# Nanobody substitutions against an Apatococcus oxidoreductase

The starting design is a 119-residue nanobody that sits across helices, loops and a strand of an SDR family NAD(P)-dependent oxidoreductase from Apatococcus.

Target sequence: MSDERVWVVTDATRSLAVAFVRRLLLDEANYVFATVPSLSTDLTAPLRRLQRRYLEKGDDRLQLIHLDTDSHVSIRAAAATIEQLKPGGVDYVINNNGAAARAHP

Starting design: QVQLVESGGGLVQPGGSLRLSCAASGSDIRILFAGWYRQAPGEQRESVASMLLDGLIVYADSVKGRFTISRDNAKNTVALQMNSLKPEDTAVYYCHARVSSGGRSGRYWGQGTQVTVSS

The two are predicted to dock like this:
Amino acid sequence: MSDERVWVVTDATRSLAVAFVRRLLLDEANYVFATVPSLSTDLTAPLRRLQRRYLEKGDDRLQLIHLDTDSHVSIRAAAATIEQLKPGGVDYVINNNGAAARAHP
Amino acid sequence: QVQLVESGGGLVQPGGSLRLSCAASGSDIRILFAGWYRQAPGEQRESVASMLLDGLIVYADSVKGRFTISRDNAKNTVALQMNSLKPEDTAVYYCHARVSSGGRSGRYWGQGTQVTVSS
Repeated sequence: MSDERVWVVTDATRSLAVAFVRRLLLDEANYVFATVPSLSTDLTAPLRRLQRRYLEKGDDRLQLIHLDTDSHVSIRAAAATIEQLKPGGVDYVINNNGAAARAHP
Repeated sequence: QVQLVESGGGLVQPGGSLRLSCAASGSDIRILFAGWYRQAPGEQRESVASMLLDGLIVYADSVKGRFTISRDNAKNTVALQMNSLKPEDTAVYYCHARVSSGGRSGRYWGQGTQVTVSS
């Protein structure tokens, strides 16, 4: 039962990205890491509301990850967190312009 | 095999306190996400408290200020301190967690522990 597809959606506070995350979560096979430039801003509120709705049912398939793409430390920390939660790696990466790419760890 | 085992439930008078504990057992165990949920007779299961990997803690409005979730990484346990208990808190309390063990991760539910608040 570990056929979850792992998605990383970068810079996910933008409205189009939030909508995409919401759609991905409708399919129970999808596990989503949504990256954000800061976890402590009001910009994460739509993602946090979505996350809370799933958590109310015991569903942890949306995880917010801090990612500063200009920082090697931040990149390594994000990768370590993803590997911790989903050691099988990432299946898809969605850039902030909505393009999907197949990924392998 | 990963198992989650709750303990600490029981009968308590209104205004009293209880501390629930959830222990994860298995090989090379790490708790990644954890939460407490409860279900009273005739009601749907509801979230009580969740501890997210990024450090965010979420409480149900009905327990804010009275309940505290915490974790002990060295012991692979998650606890729920319940103070100022009310009859409305009477329910079976369940631990739910994502746990990694031996290079795999999964979501698990404990079997539940009864909490009864009655005079």

Numbering runs sequentially along each chain, without an antibody scheme. The binder's CDR3 meets the target's G58–D60 loop, CDR2 lies along the helix bearing R48, R52 and L55, and all three CDRs reach target L85. Every structure and outcome here is computed, and none is a laboratory measurement.

Each trial makes substitutions in the incumbent, the best binder so far.

## Trial 1: S105A

Q: Binder S105 hydrogen-bonds to the backbone of target L85. Does S105A reduce affinity?

A: Yes, predicted affinity falls, and serine stays. Alanine only grazes target Q84, L85 and P87, and binder R98 stops packing against target D60. The missing hydroxyl is a likely cause.

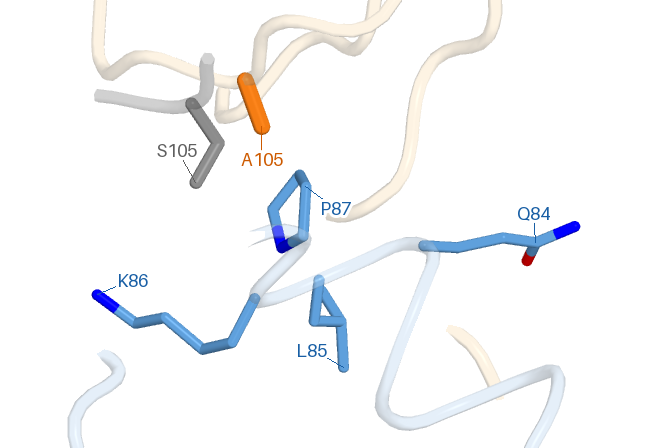
S105A near target Q84, L85, K86 and P87, with the old side chain gray, the new orange and target residues blue. These views use one predicted model apiece and draw its polar contacts as dashes; the description keeps to bonds found in a majority of the models.

## Trial 2: V58E and R98L

Q: Binder V58 rests on target R52, while R98 touches target Y31 and salt-bridges D60, close to K86. Do V58E and R98L damage the interface?

A: Yes, binding likely suffers greatly, and neither is kept. No reliable pose emerges. Removing the salt bridge may contribute, but this trial cannot separate the substitutions.

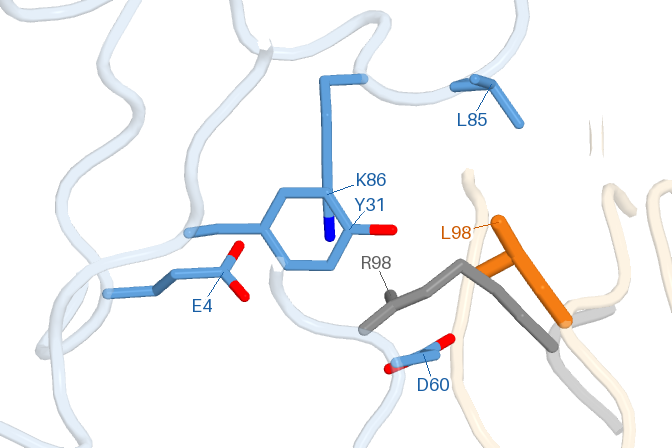
R98L with target E4, Y31, D60, L85 and K86.

## Trial 3: F33L

Q: Binder F33 lies against target L55 and D60. Would F33L bind any differently from the incumbent?

A: No, essentially no differently in the prediction, so phenylalanine stays. Leucine keeps D60 but loses L55, while binder L52 gains target Q51. The aromatic ring appears dispensable.

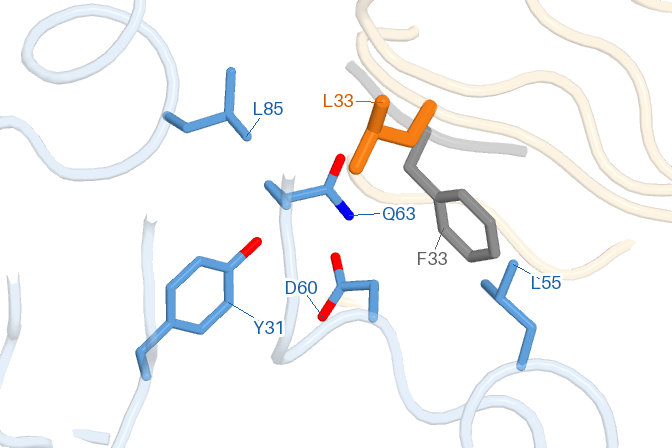
F33L among target Y31, L55, D60, Q63 and L85.

## Trial 4: L52N and R107T

Q: Binder L52 touches target L55, while R107 salt-bridges target D59 and D60 and hydrogen-bonds to the G58 backbone. What are L52N and R107T likely to do to binding?

A: Likely diminish it, so both are dropped. The binder cannot be placed with confidence. Losing either a hydrophobic contact or a charge facing the acidic loop could be responsible.

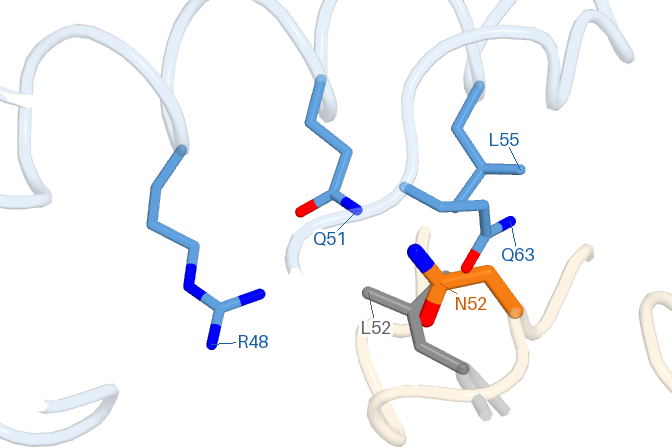
L52N beside target R48, Q51, L55 and Q63.

## Trial 5: L56F and R107D

Q: Binder L56 leans on target R48, and R107 holds the target's G58–D60 loop. Do L56F and R107D reduce affinity?

A: Yes, predicted affinity drops sharply, and the incumbent stands. The pose is uncertain, but an aspartate facing target D59 and D60 would plausibly turn attraction into repulsion.

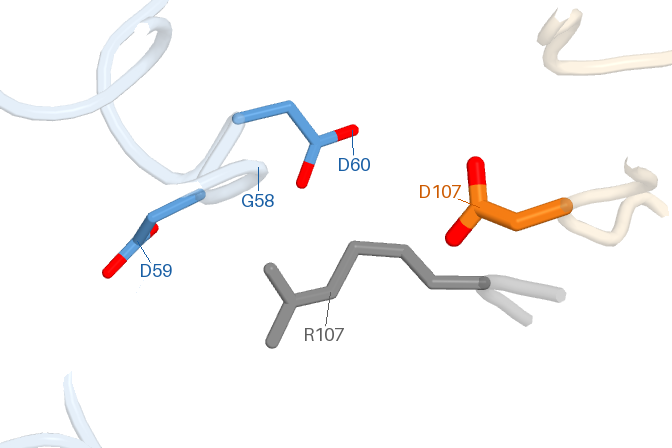
R107D with target G58, D59 and D60.

## Trial 6: D54N

Q: Binder D54 touches target L39 and salt-bridges R48. Can you tell me whether D54N damages the interface?

A: No, binding likely holds, though the substitution is not adopted. Asparagine only brushes target L39 and L64, and binder R30 leaves target Q84. The salt bridge may add little, perhaps because water competes for its charges.

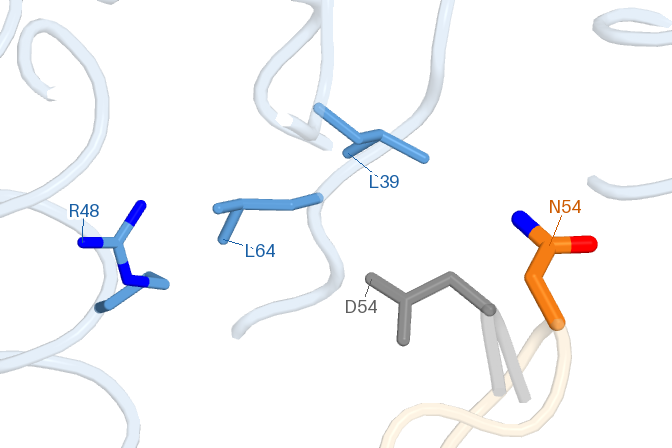
D54N near target L39, R48 and L64.

## Trial 7: L53I and G102R

Q: Binder L53 sits against target T81 and L85, while G102 has no lasting contact. Would L53I with G102R bind any differently?

A: Yes, more strongly by prediction, and both enter the incumbent. I53 touches the same residues, R102 finds no steady partner, and binder R30 loses target Q84. These contacts do not explain the gain, and neither substitution can take sole credit.

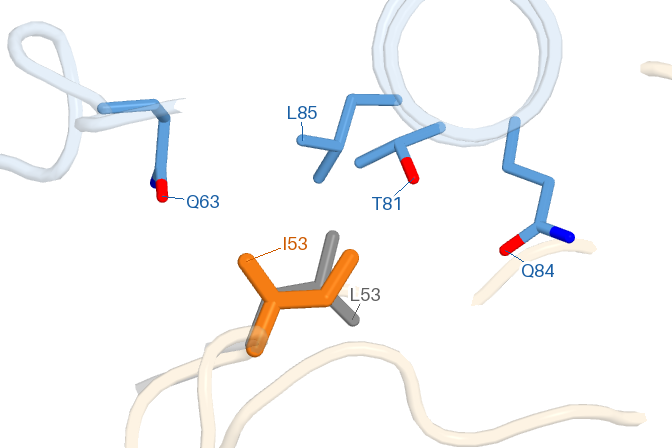
L53I with target Q63, T81, Q84 and L85.

## Trial 8: F33K and G103V

Q: Binder F33 now rests on target D60, and G103 grazes target P87. What are F33K and G103V likely to do to binding?

A: Likely weaken it, so neither is kept. K33 salt-bridges target D60, hydrogen-bonds to Y31, Q63 and the D60 backbone, and touches L85, while V103 still grazes P87. However, binder R107 loses its hydrogen bond to target G58. That loss, or the cost of burying lysine's charge, may outweigh the new bonds.

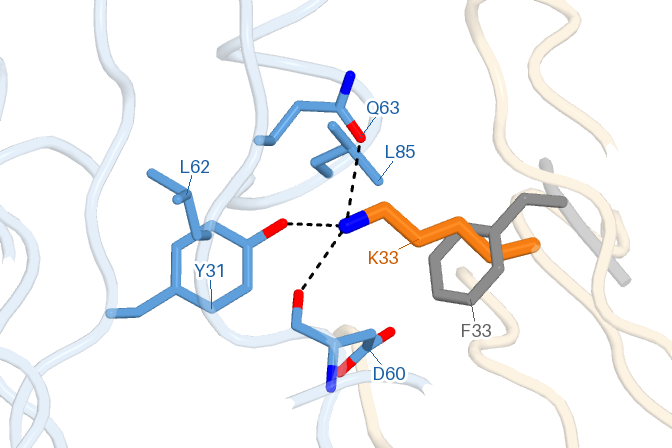
F33K among target Y31, D60, Q63 and L85.

## Trial 9: L56F

Q: Binder L56 packs against target R48. Does L56F alone reduce affinity?

A: No, it raises predicted affinity and joins the incumbent. F56 keeps the R48 contact, and binder L52 gains target Q51. An aromatic face may suit arginine's flat, charged end. This also points to R107D as the problem in trial 5.

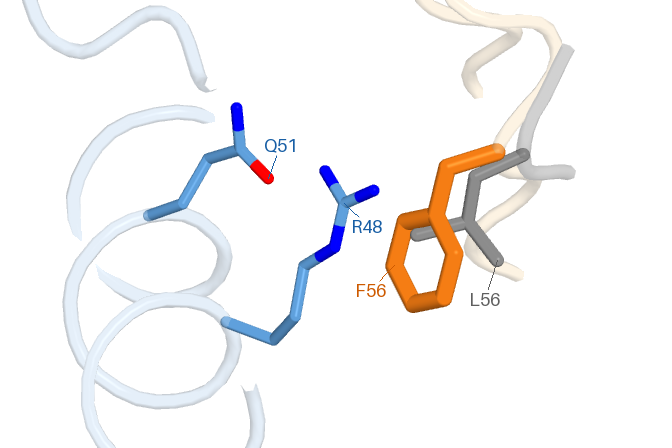
L56F beside target R48 and Q51.

## Trial 10: F56E and R107Y

Q: Binder F56 lies on target R48, while R107 bonds to target D60 and the G58 backbone. Do F56E and R107Y damage the interface?

A: Yes, binding likely suffers badly, and both are discarded. There is no dependable pose. Any attraction between glutamate and R48 apparently cannot offset losing the ring at 56 and the positive charge at 107.

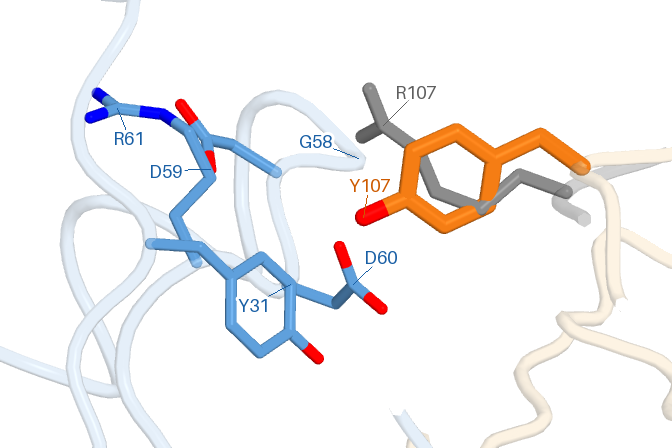
R107Y laid onto the earlier design's pose, near target Y31 and G58–R61.

## Trial 11: R104S

Q: Binder R104 only skims target P87. Would R104S bind any differently from the incumbent?

A: No, modelled binding is about the same, and arginine stays. Serine skims P87 too, suggesting a peripheral position where side-chain chemistry matters little.

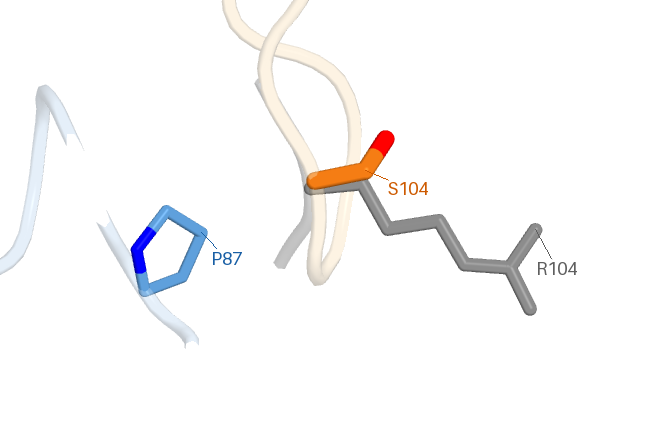
R104S beside target P87.

## Trial 12: R98L

Q: Binder R98 salt-bridges target D60 and sits near the like charge of K86. What is R98L alone likely to do to binding?

A: Likely diminish it greatly, so arginine remains. Leucine reaches target L85 and binder I53 gains target Q63, but the salt bridge goes, as does binder R107's bond to target G58. Anchoring the acidic loop seems to matter more than relieving repulsion from K86.

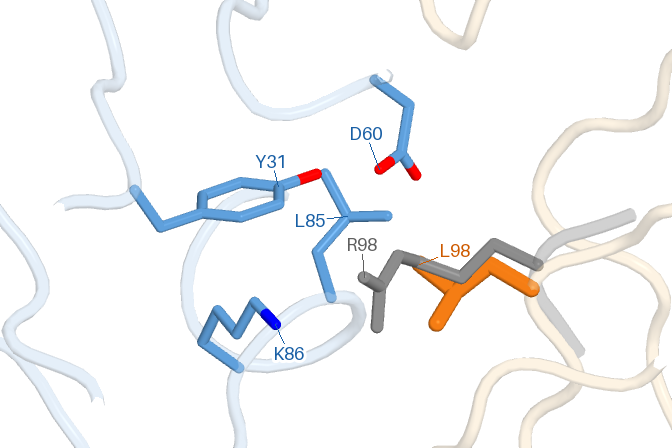
R98L with target Y31, D60, L85 and K86.

## Trial 13: F56I and G103Y

Q: Binder F56 contacts target R48, and G103 brushes target P87. Do F56I and G103Y reduce affinity?

A: Yes, computed affinity declines, and neither is retained. Both new residues keep those partners, and binder F33 regains target L55, so the contacts offer no clear explanation. Losing the ring at 56 is a plausible cause, though G103Y may contribute.

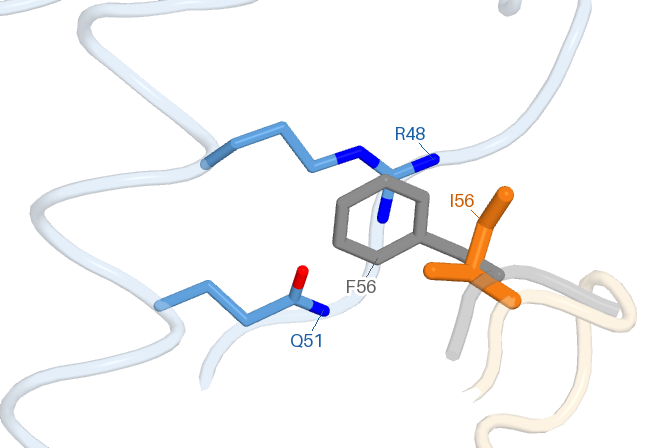
F56I near target R48 and Q51.

## Trial 14: L32P and S105A

Q: Binder L32 touches target Q84 and L85, and S105 bonds to the L85 backbone. Can you tell me whether L32P and S105A damage the interface?

A: No, binding likely holds, and the incumbent is unchanged. P32 keeps only L85, and A105 has no stable contact. Binder F33 and S50 gain target L55, and R107 adds a salt bridge to target D59. Since S105A alone is unfavorable in trial 1, L32P may be compensating.

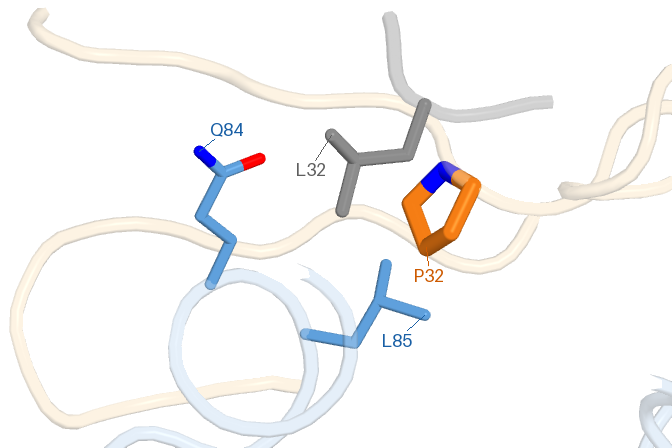
L32P beside target Q84 and L85.

## Trial 15: L32G

Q: Binder L32, in CDR1, presses against target Q84 and L85. Would L32G bind any differently?

A: Yes, it is predicted to bind far more strongly and becomes the incumbent. Glycine hardly reaches L85, but binder R30 regains target Q84, and binder F33 and S50 meet target L55. Binder S47 and I53 give up target E56 and T81, respectively. Less bulk or a freer backbone may let neighboring residues settle more favorably.

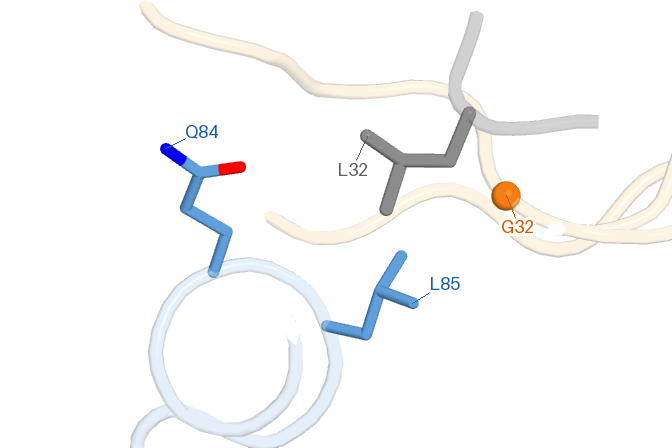
L32G with target Q84 and L85.

## Trial 16: G103V

Q: Binder G103 lightly touches target P87. What is G103V alone likely to do to binding?

A: Likely nothing, so glycine stays. Valine makes the same glancing contact, probably with room to spare. This suggests that F33K drives the decline in trial 8.

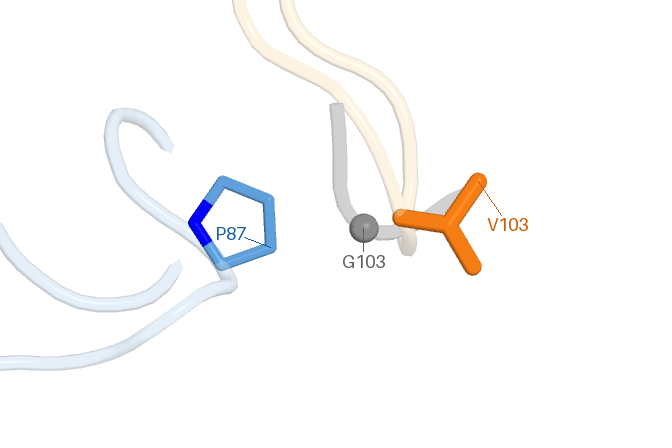
G103V beside target P87.

## Trial 17: L52I

Q: Binder L52 nestles against target Q51 and L55. Does L52I reduce affinity?

A: Yes, expected affinity falls, and leucine stays. I52 keeps both partners and binder S47 regains target E56, but neighboring I53 loses its packing with target F33 and Q63 and its backbone hydrogen bond to Q63. Branching closer to the backbone may shift CDR2.

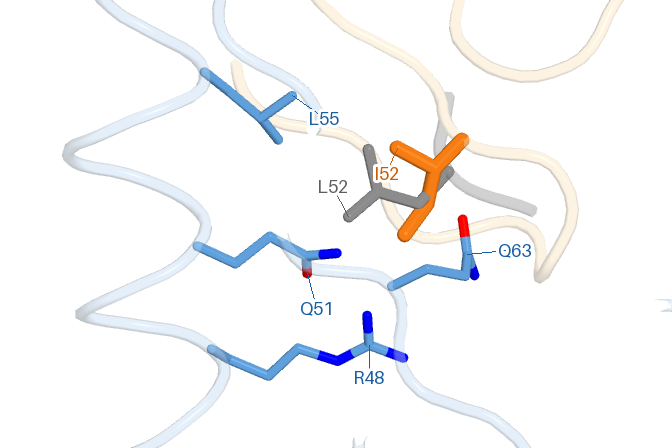
L52I among target R48, Q51, L55 and Q63.

## Trial 18: F56M and S105A

Q: Binder F56 rests on target R48, while S105 bonds to the target's L85 backbone and touches K86. Do F56M and S105A damage the interface?

A: Yes, binding likely suffers, and both are dropped. M56 still meets R48, but A105 only grazes L85. Binder S100 also loses its hydrogen bond and packing with L85, and S50 leaves target L55. The missing hydroxyl, the missing ring or both could account for this.

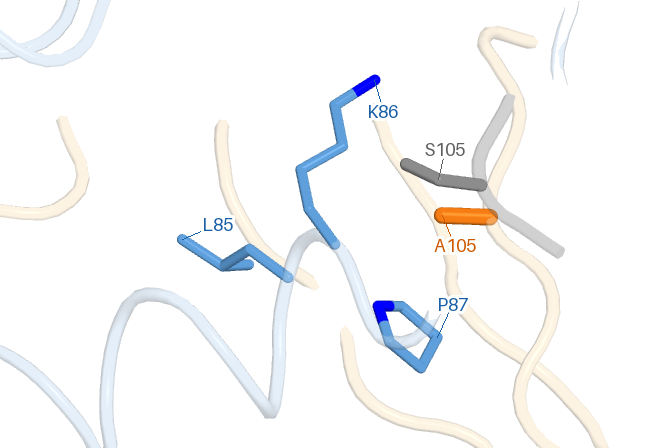
S105A near target L85, K86 and P87.

## Trial 19: G106Q and R107K

Q: Binder G106 has no steady partner, while R107 bonds to target D59, D60 and the G58 backbone. Would G106Q with R107K bind any differently?

A: No, predicted binding is essentially unchanged, and the incumbent stands. Q106 finds no lasting contact, and K107 keeps G58 and D60 but loses D59. A positive side chain reaching G58 and D60 may be sufficient.

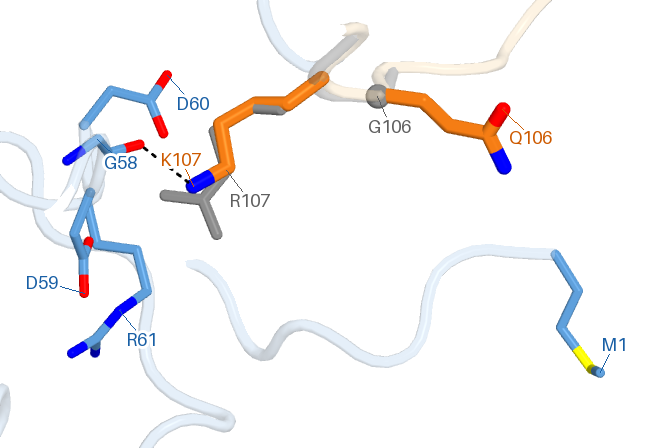
R107K and G106Q with target M1 and G58–R61.

## The final design

The best design overall comes from trial 15 and carries L32G, L53I, L56F and G102R. Its interface is modelled with confidence, and its predicted binding is far better than the starting design's.

Final sequence: QVQLVESGGGLVQPGGSLRLSCAASGSDIRIGFAGWYRQAPGEQRESVASMLIDGFIVYADSVKGRFTISRDNAKNTVALQMNSLKPEDTAVYYCHARVSSRGRSGRYWGQGTQVTVSS

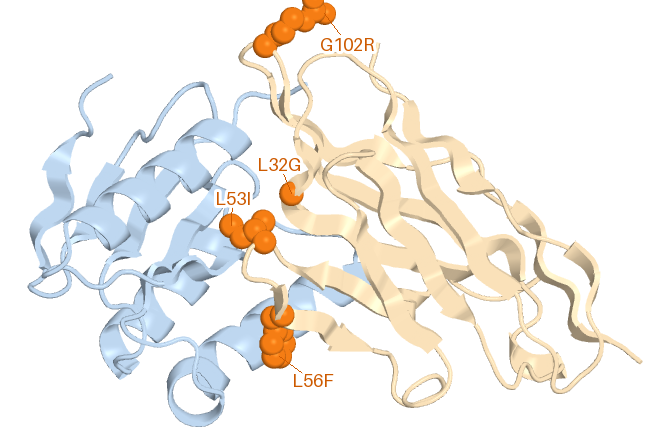
The whole final complex, with the target pale blue, the binder pale orange and side chains that differ from the start as orange spheres.

## What this target wants from a binder

The predictions favor positive charge facing the target's G58–D60 loop. Binder R98 is the clearest anchor, despite nearby target K86. Position 107 accepts arginine or lysine, whereas designs with threonine, aspartate or tyrosine there fare worse, each alongside a second substitution.

Along the target's R48–L55 helix, they favor phenylalanine at binder 56 and leucine at 52. Binder 33 appears to prefer a hydrophobic side chain, and the charge at 54 seems optional.

Near target L85, they favor glycine at binder 32 and a hydrogen-bonding serine at 105. Binder I53 and R102 are supported only as a pair, and the single substitutions at 103 and 104 make little difference.

The predictions argue against removing the positive anchors, placing lysine at binder 33 or swapping leucine for isoleucine at 52. Extra contacts alone are a poor guide here, since the largest predicted gain comes from removing a side chain.